Q: The target is an Asp23/Gls24 family protein from Streptomycetaceae: MIPDRVVARIAARVASTALHRITGPQHPLTDLAAPGAHATAHNGTAQLALSVDLPYPTDITATCRQLQREVTEQVAHLTGLDIGEVMVTVRRLVVAGQPGRVR

The starting binder is a nanobody: AVQLQASGGGFVQPGGSLRLSCAASGFTLNGYVVGWFRQAPGKEREFVSAIRYSLGILYYADSVKGRFTISRDNSKNTVYLQMNSLRAEDTATYYCAAGERFSEDAGRYDYWGQGTQVTVSS

This is the structural model for those sequences.
Amino acid sequence: MIPDRVVARIAARVASTALHRITGPQHPLTDLAAPGAHATAHNGTAQLALSVDLPYPTDITATCRQLQREVTEQVAHLTGLDIGEVMVTVRRLVVAGQPGRVR
Amino acid sequence: AVQLQASGGGFVQPGGSLRLSCAASGFTLNGYVVGWFRQAPGKEREFVSAIRYSLGILYYADSVKGRFTISRDNSKNTVYLQMNSLRAEDTATYYCAAGERFSEDAGRYDYWGQGTQVTVSS
Repeated sequence: MIPDRVVARIAARVASTALHRITGPQHPLTDLAAPGAHATAHNGTAQLALSVDLPYPTDITATCRQLQREVTEQVAHLTGLDIGEVMVTVRRLVVAGQPGRVR
Repeated sequence: AVQLQASGGGFVQPGGSLRLSCAASGFTLNGYVVGWFRQAPGKEREFVSAIRYSLGILYYADSVKGRFTISRDNSKNTVYLQMNSLRAEDTATYYCAAGERFSEDAGRYDYWGQGTQVTVSS
């Protein structure tokens, strides 16, 4: 049995790697704060909640959908759990060298 | 007829909690962002929180982060705003709205509910 906080740590790391790949080509100079994550696992299924910064400008819906798919696939692979939902909170939109506001 | 119905407002002491609901009838929320806005007397309407309903993409104003949680129940075509650690400055009329994309600008939302009053006072 994997503790919820371990699942959350895996999810945050997977999300960080995925965001870097998804957003890096168009935003090579933007530093993003690390994603936060929470997980609740019960009966072999986990629900995930991510908190992320995104670079500005970006297609938020498309980026978050891709992030949700990659986190679902990789966390399921690494933990053996079925992943129910991946809820994504967009904390801030970040311009290179500055913290951003959500838009 | 398209209708949003906000409910769950009330009187509460500082530090207390309330849960607001926004139920849609006449259309599905599946294609929409649902936003909560609030307006205190003498102030402009301000953004509180939003969710892209079917996708679970969430947004919060800085003033409510960590205290308010937006959620939804897909089976009930309803969005919720759980408000914890309420403060006097949270006193306002709260409105829910639906639009095709996220914005902090209330003018970008097409459908609006009646407001529900939240009063936080000792």

Where do they meet?

A: Along the target's strand from Val86 to Val90 and a neighboring helix bearing Ile60, Thr61, Cys64, Arg65 and Gln68. The binder's CDR2 pairs with that strand through backbone hydrogen bonds and rests side chains on the helix. All structures and binding changes here are computed, not measured in the lab. Numbering is sequential along each chain, with no antibody scheme.

Q: What's the verdict on Tyr59→Gln, in the binder's CDR2?

A: Unfavorable: weaker predicted binding. Tyrosine lies against the target's Ile60, Val90 and Val102, whereas glutamine only grazes Val90. A polar amide probably covers this hydrophobic patch poorly. The starting design remains the parent.

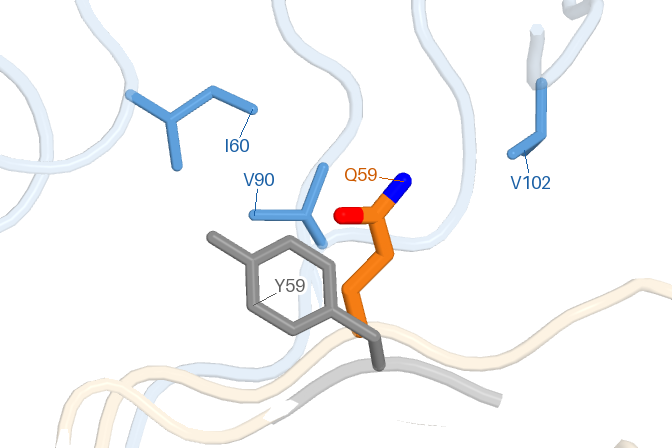
Tyr59→Gln, with the old side chain gray, the new one orange, and target residues Ile60, Val90 and Val102 blue. Here and below, any dashes link polar atoms that lie close in one sampled model; only those that persist from model to model count as bonds in the text.

Q: Could Ile57→Arg, also in CDR2, boost affinity?

A: No, predicted binding falls sharply. Isoleucine sits against the target's Cys64, and with arginine no reliable complex emerges. A long, charged side chain may not fit between helix and strand.

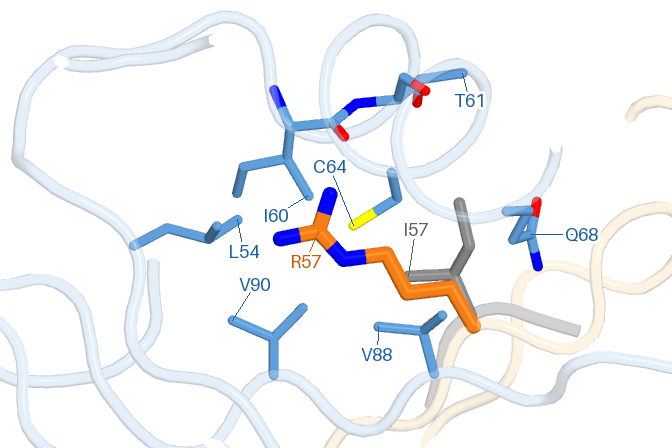
Ile57→Arg, overlaid on the parent's pose, near target Ile60, Cys64 and Val88.

Q: What's the effect of Leu55→Phe and Ile57→Gln in CDR2, with Phe102→Tyr in CDR3?

A: Negative, and strongly so in the prediction. The original residues touch the target at Arg65, at Cys64, and at Val102 and Arg103, respectively. This design cannot be placed with confidence. Losing Ile57 is a plausible cause, but the substitutions aren't separated.

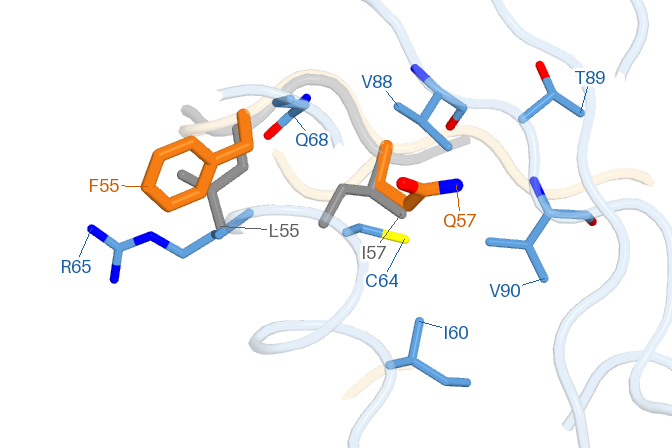
Leu55→Phe and Ile57→Gln, overlaid on the parent's pose, near target Cys64, Arg65 and Gln68.

Q: Does Ala106→Ser in CDR3 make the binder stick better?

A: No, predicted binding stays roughly where it was. Neither residue keeps contact with the target, so the added hydroxyl has no evident partner there. The parent keeps alanine.

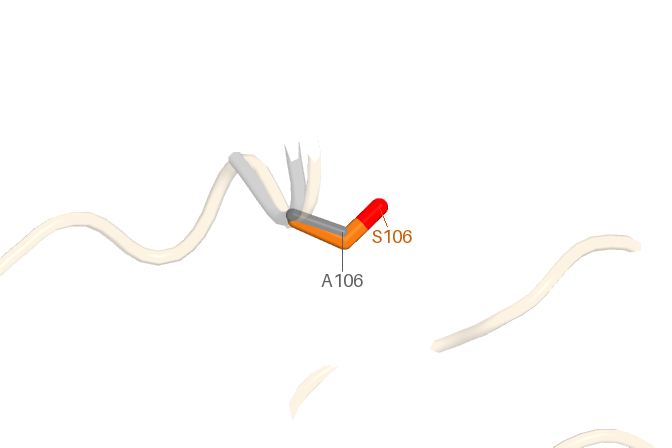
Ala106→Ser, with no target residue near enough to draw.

Q: What's the verdict on Leu58→Val in CDR2?

A: Unfavorable: much weaker predicted binding. Both residues form backbone hydrogen bonds with the target's Val88 and Val90 and touch its Thr89. The binder's framework Arg72 loses contact with target Met87, but that hardly explains so large a drop.

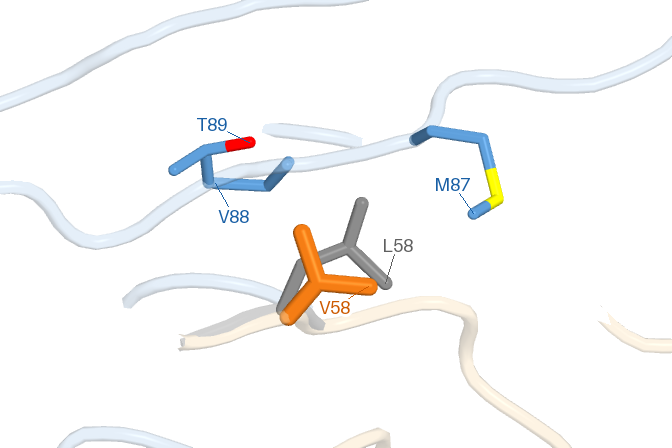
Leu58→Val beside target Met87, Val88 and Thr89.

Q: Could Tyr59→Ile strengthen binding?

A: Yes, it is predicted to. Isoleucine keeps the target's Ile60 and Val90 while giving up its Val102, and the binder's Phe102 now reaches Ile60 too. A compact hydrophobic side chain seems to suit this patch. This design becomes the parent.

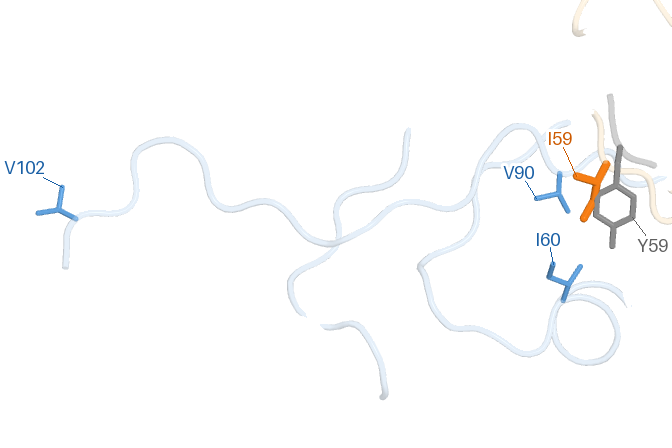
Tyr59→Ile beside target Ile60, Val90 and Val102.

Q: What's the effect of Gly56→Leu in CDR2?

A: Positive for predicted binding. Glycine offers only a backbone hydrogen bond to the target's Val88. Leucine retains it and adds packing against target Glu85 and Met87, which apparently outweighs binder Leu58 losing touch with target Thr89. Leu56 joins Ile59 in the parent.

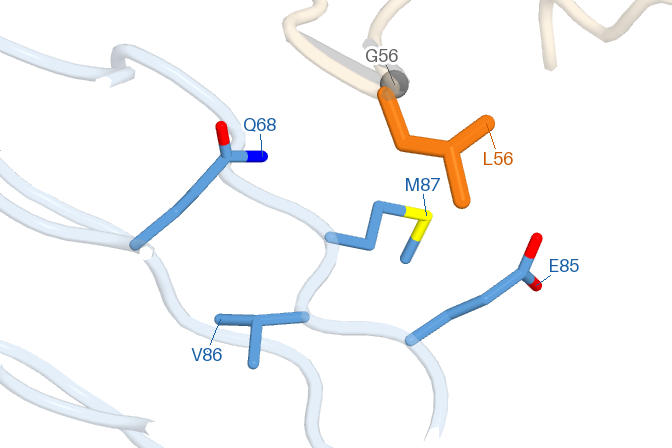
Gly56→Leu among target Gln68, Glu85, Val86 and Met87.

Q: Does the reversal Ile59→Tyr make this parent stick better?

A: No, predicted binding is about the same. Either residue covers the target's Ile60 and Val90. Binder Leu58 trades target Met87 for Thr89, while Arg52 and Phe102 lose target Thr61 and Ile60. Isoleucine's earlier advantage seems to depend on context, though the parent keeps it.

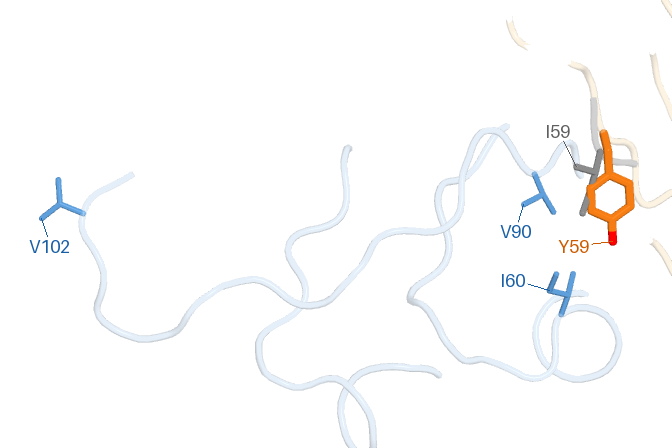
Ile59→Tyr beside target Ile60, Val90 and Val102.

Q: What's the verdict on Tyr53→Phe in CDR2?

A: Indifferent: no real change in predicted binding. Neither ring steadily engages the target, so removing the hydroxyl presumably costs the interface nothing. Tyr53 stays.

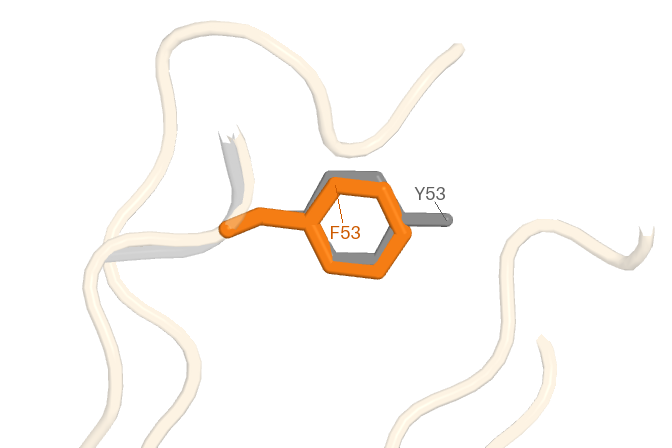
Tyr53→Phe, with no target residue near enough to draw.

Q: Could Leu55→Val, with Phe102→Gly and Ser103→Arg in CDR3, boost affinity?

A: No, predicted binding drops steeply. Valine still touches the target's Arg65 and adds a backbone hydrogen bond to its Gln68. Glycine, however, removes the ring lying on target Ile60, which the new arginine only brushes. Binder Ile57 replaces Arg52 against target Thr61, and Ile59 loses target Val90. Lost hydrophobic cover may be responsible, though no substitution is isolated.

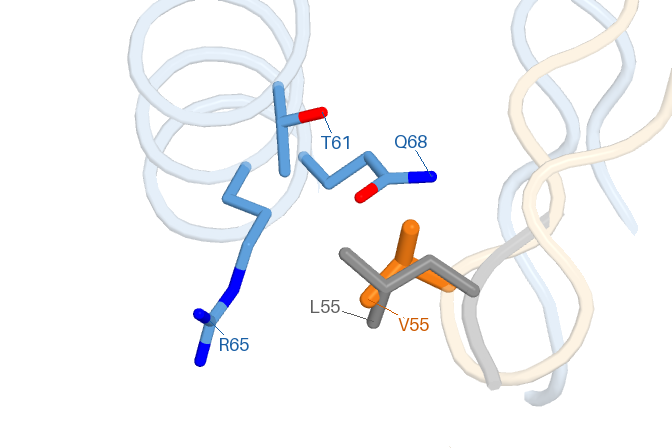
Leu55→Val beside target Thr61, Arg65 and Gln68.

Q: What do Arg52→Leu and Leu56→Lys in CDR2 do alongside Glu104→Asp in CDR3?

A: Negative: predicted binding is far weaker. In the parent, Arg52 rests on target Thr61, Leu56 covers target Glu85 and Met87, and Glu104 skims target Arg103. Lysine might seem a natural partner for Glu85, but this design has no dependable bound arrangement, leaving the cause unclear.

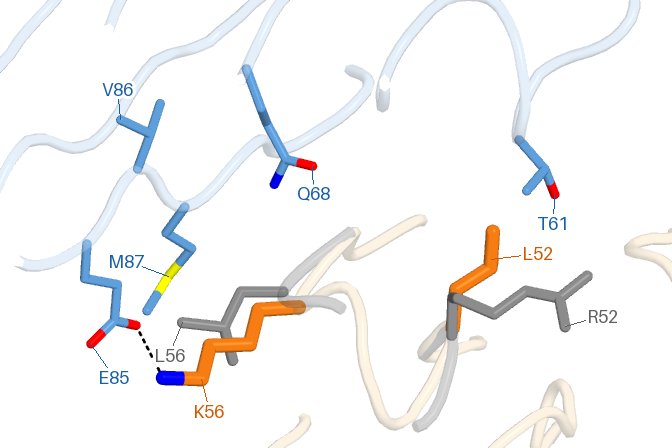
Leu56→Lys and Arg52→Leu near target Thr61, Glu85 and Met87.

Q: Does combining Arg52→His, Ile59→Tyr and CDR3's Arg101→Asp make the binder stick better?

A: Yes, predicted binding improves. Histidine keeps the contact with target Thr61, tyrosine holds target Val90 while exchanging Ile60 for Leu93, and binder Leu58 regains target Thr89. Arg101 has no steady contact, whereas Asp101 approaches the target's Asp59, normally a repulsive pairing. Better packing may compensate, but no single substitution can take the credit. All three enter the parent.

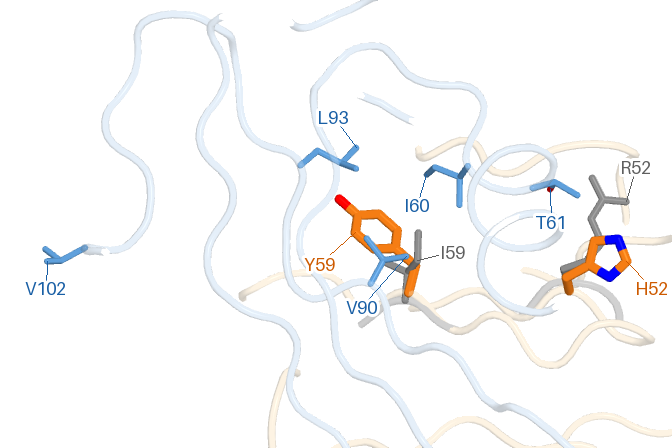
Ile59→Tyr and Arg52→His near target Ile60, Thr61, Val90 and Leu93.

Q: What's the verdict on CDR1's Val33→Leu with Ile57→Thr and Phe102→Glu?

A: Unfavorable: far weaker predicted binding. In the parent, Val33 grazes target Thr61, while Ile57 and Phe102 lie against target Cys64 and Ile60. The new design finds no convincing placement. Making two hydrophobic contact residues polar is a likely reason, although Leu33 could contribute.

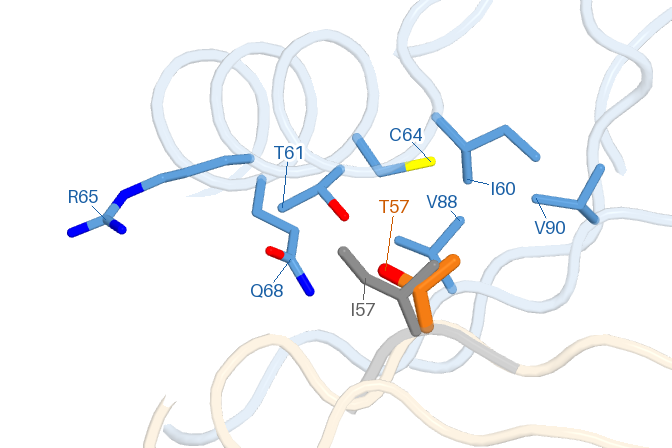
Ile57→Thr, overlaid on the parent's pose, near target Ile60, Thr61 and Cys64.

Q: Could Leu56→Asn, with Asp101→Arg and Asp105→Asn in CDR3, boost affinity?

A: No, binding is expected to stay level. Asn56 preserves leucine's contacts and adds a hydrogen bond to target Glu85. Arg101 removes the like-charge pairing with target Asp59, and position 105 stays off the interface. These apparent gains bring no net benefit, so the parent is unchanged.

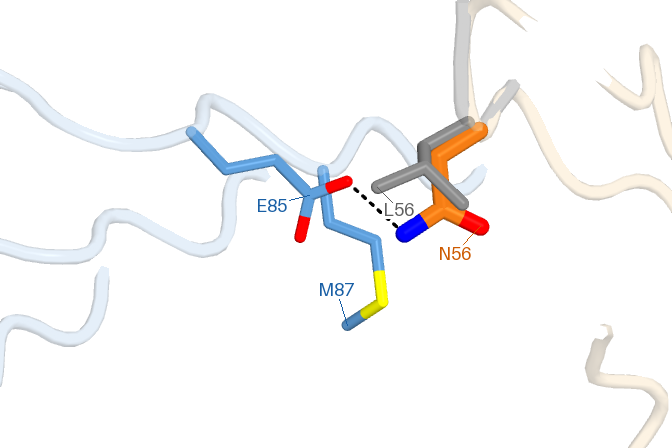
Leu56→Asn beside target Glu85 and Met87.

Q: What's the effect of Ile57→Arg, Leu58→Met and Asp101→Pro?

A: Negative, with a large predicted loss. The parent's Ile57 meets target Cys64, Leu58 lies along the target strand, and Asp101 sits near target Asp59. No trustworthy complex shows what replaces those contacts. Arg57 alone has a similar effect on the starting design, so it may suffice here.

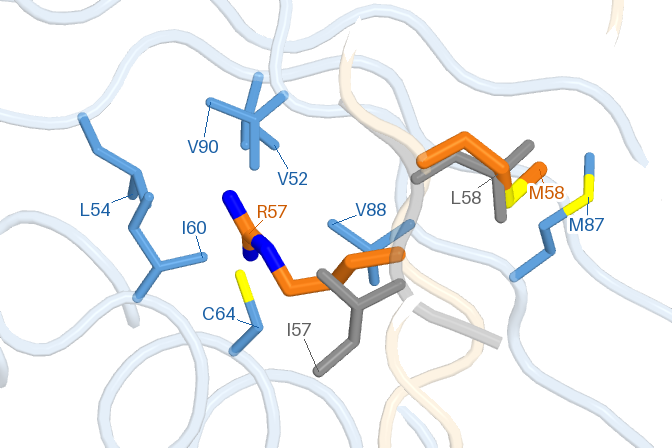
Ile57→Arg and Leu58→Met, overlaid on the parent's pose, near target Cys64, Met87, Val88 and Val90.

Q: Does Leu56→Ser make the binder stick better?

A: No, predicted binding worsens. Serine retains the contacts with target Glu85, Met87 and Val88, and adds a hydrogen bond to Glu85 and a backbone one to target Gln68. Its small side chain probably buries less surface, and bonds that compete with water may not repay that loss.

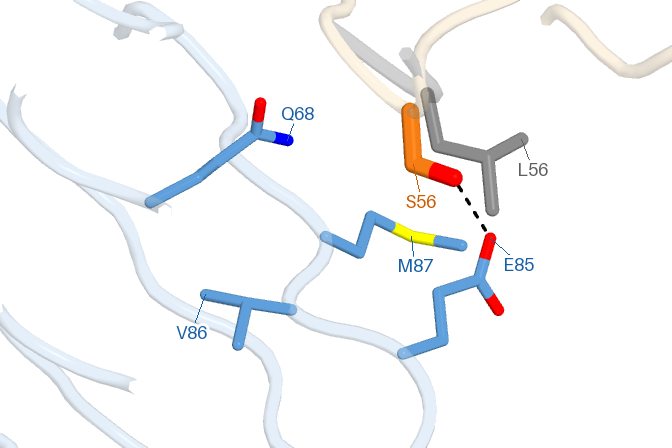
Leu56→Ser among target Gln68, Glu85, Val86 and Met87.

Q: Which design comes out best overall?

A: The one carrying Arg52→His, Gly56→Leu and Arg101→Asp, with position 59 back at tyrosine. It is predicted to bind far better than the start: AVQLQASGGGFVQPGGSLRLSCAASGFTLNGYVVGWFRQAPGKEREFVSAIHYSLLILYYADSVKGRFTISRDNSKNTVYLQMNSLRAEDTATYYCAAGEDFSEDAGRYDYWGQGTQVTVSS

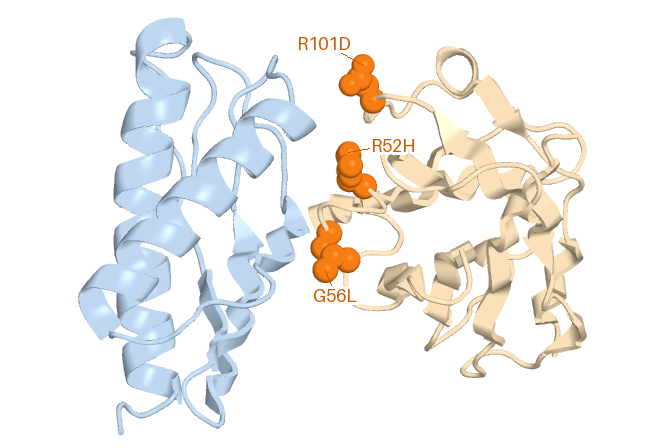
The final complex, with the target pale blue, the binder pale orange, and side chains that differ from the start as orange spheres.

Q: What does this target want from a binder?

A: The predictions favor a CDR2 whose backbone at positions 56 and 58 pairs with the target's Val88 and Val90, with Ile57 against target Cys64 and leucine rather than valine at 58. Position 56 prefers enough bulk to cover target Glu85 and Met87: leucine, or possibly asparagine, over glycine or serine. Position 59 accepts tyrosine or isoleucine against target Val90, but fares worse with glutamine.

Around that core, the binder's His52, Leu55 and Phe102 meet the target helix, while framework Tyr60, Lys65 and Arg72 engage target Thr89, Arg91 and Glu85, though their individual contributions are unresolved. The predictions argue against arginine at 57 and, from combined substitutions only, against other polar residues there or losing the ring at 102.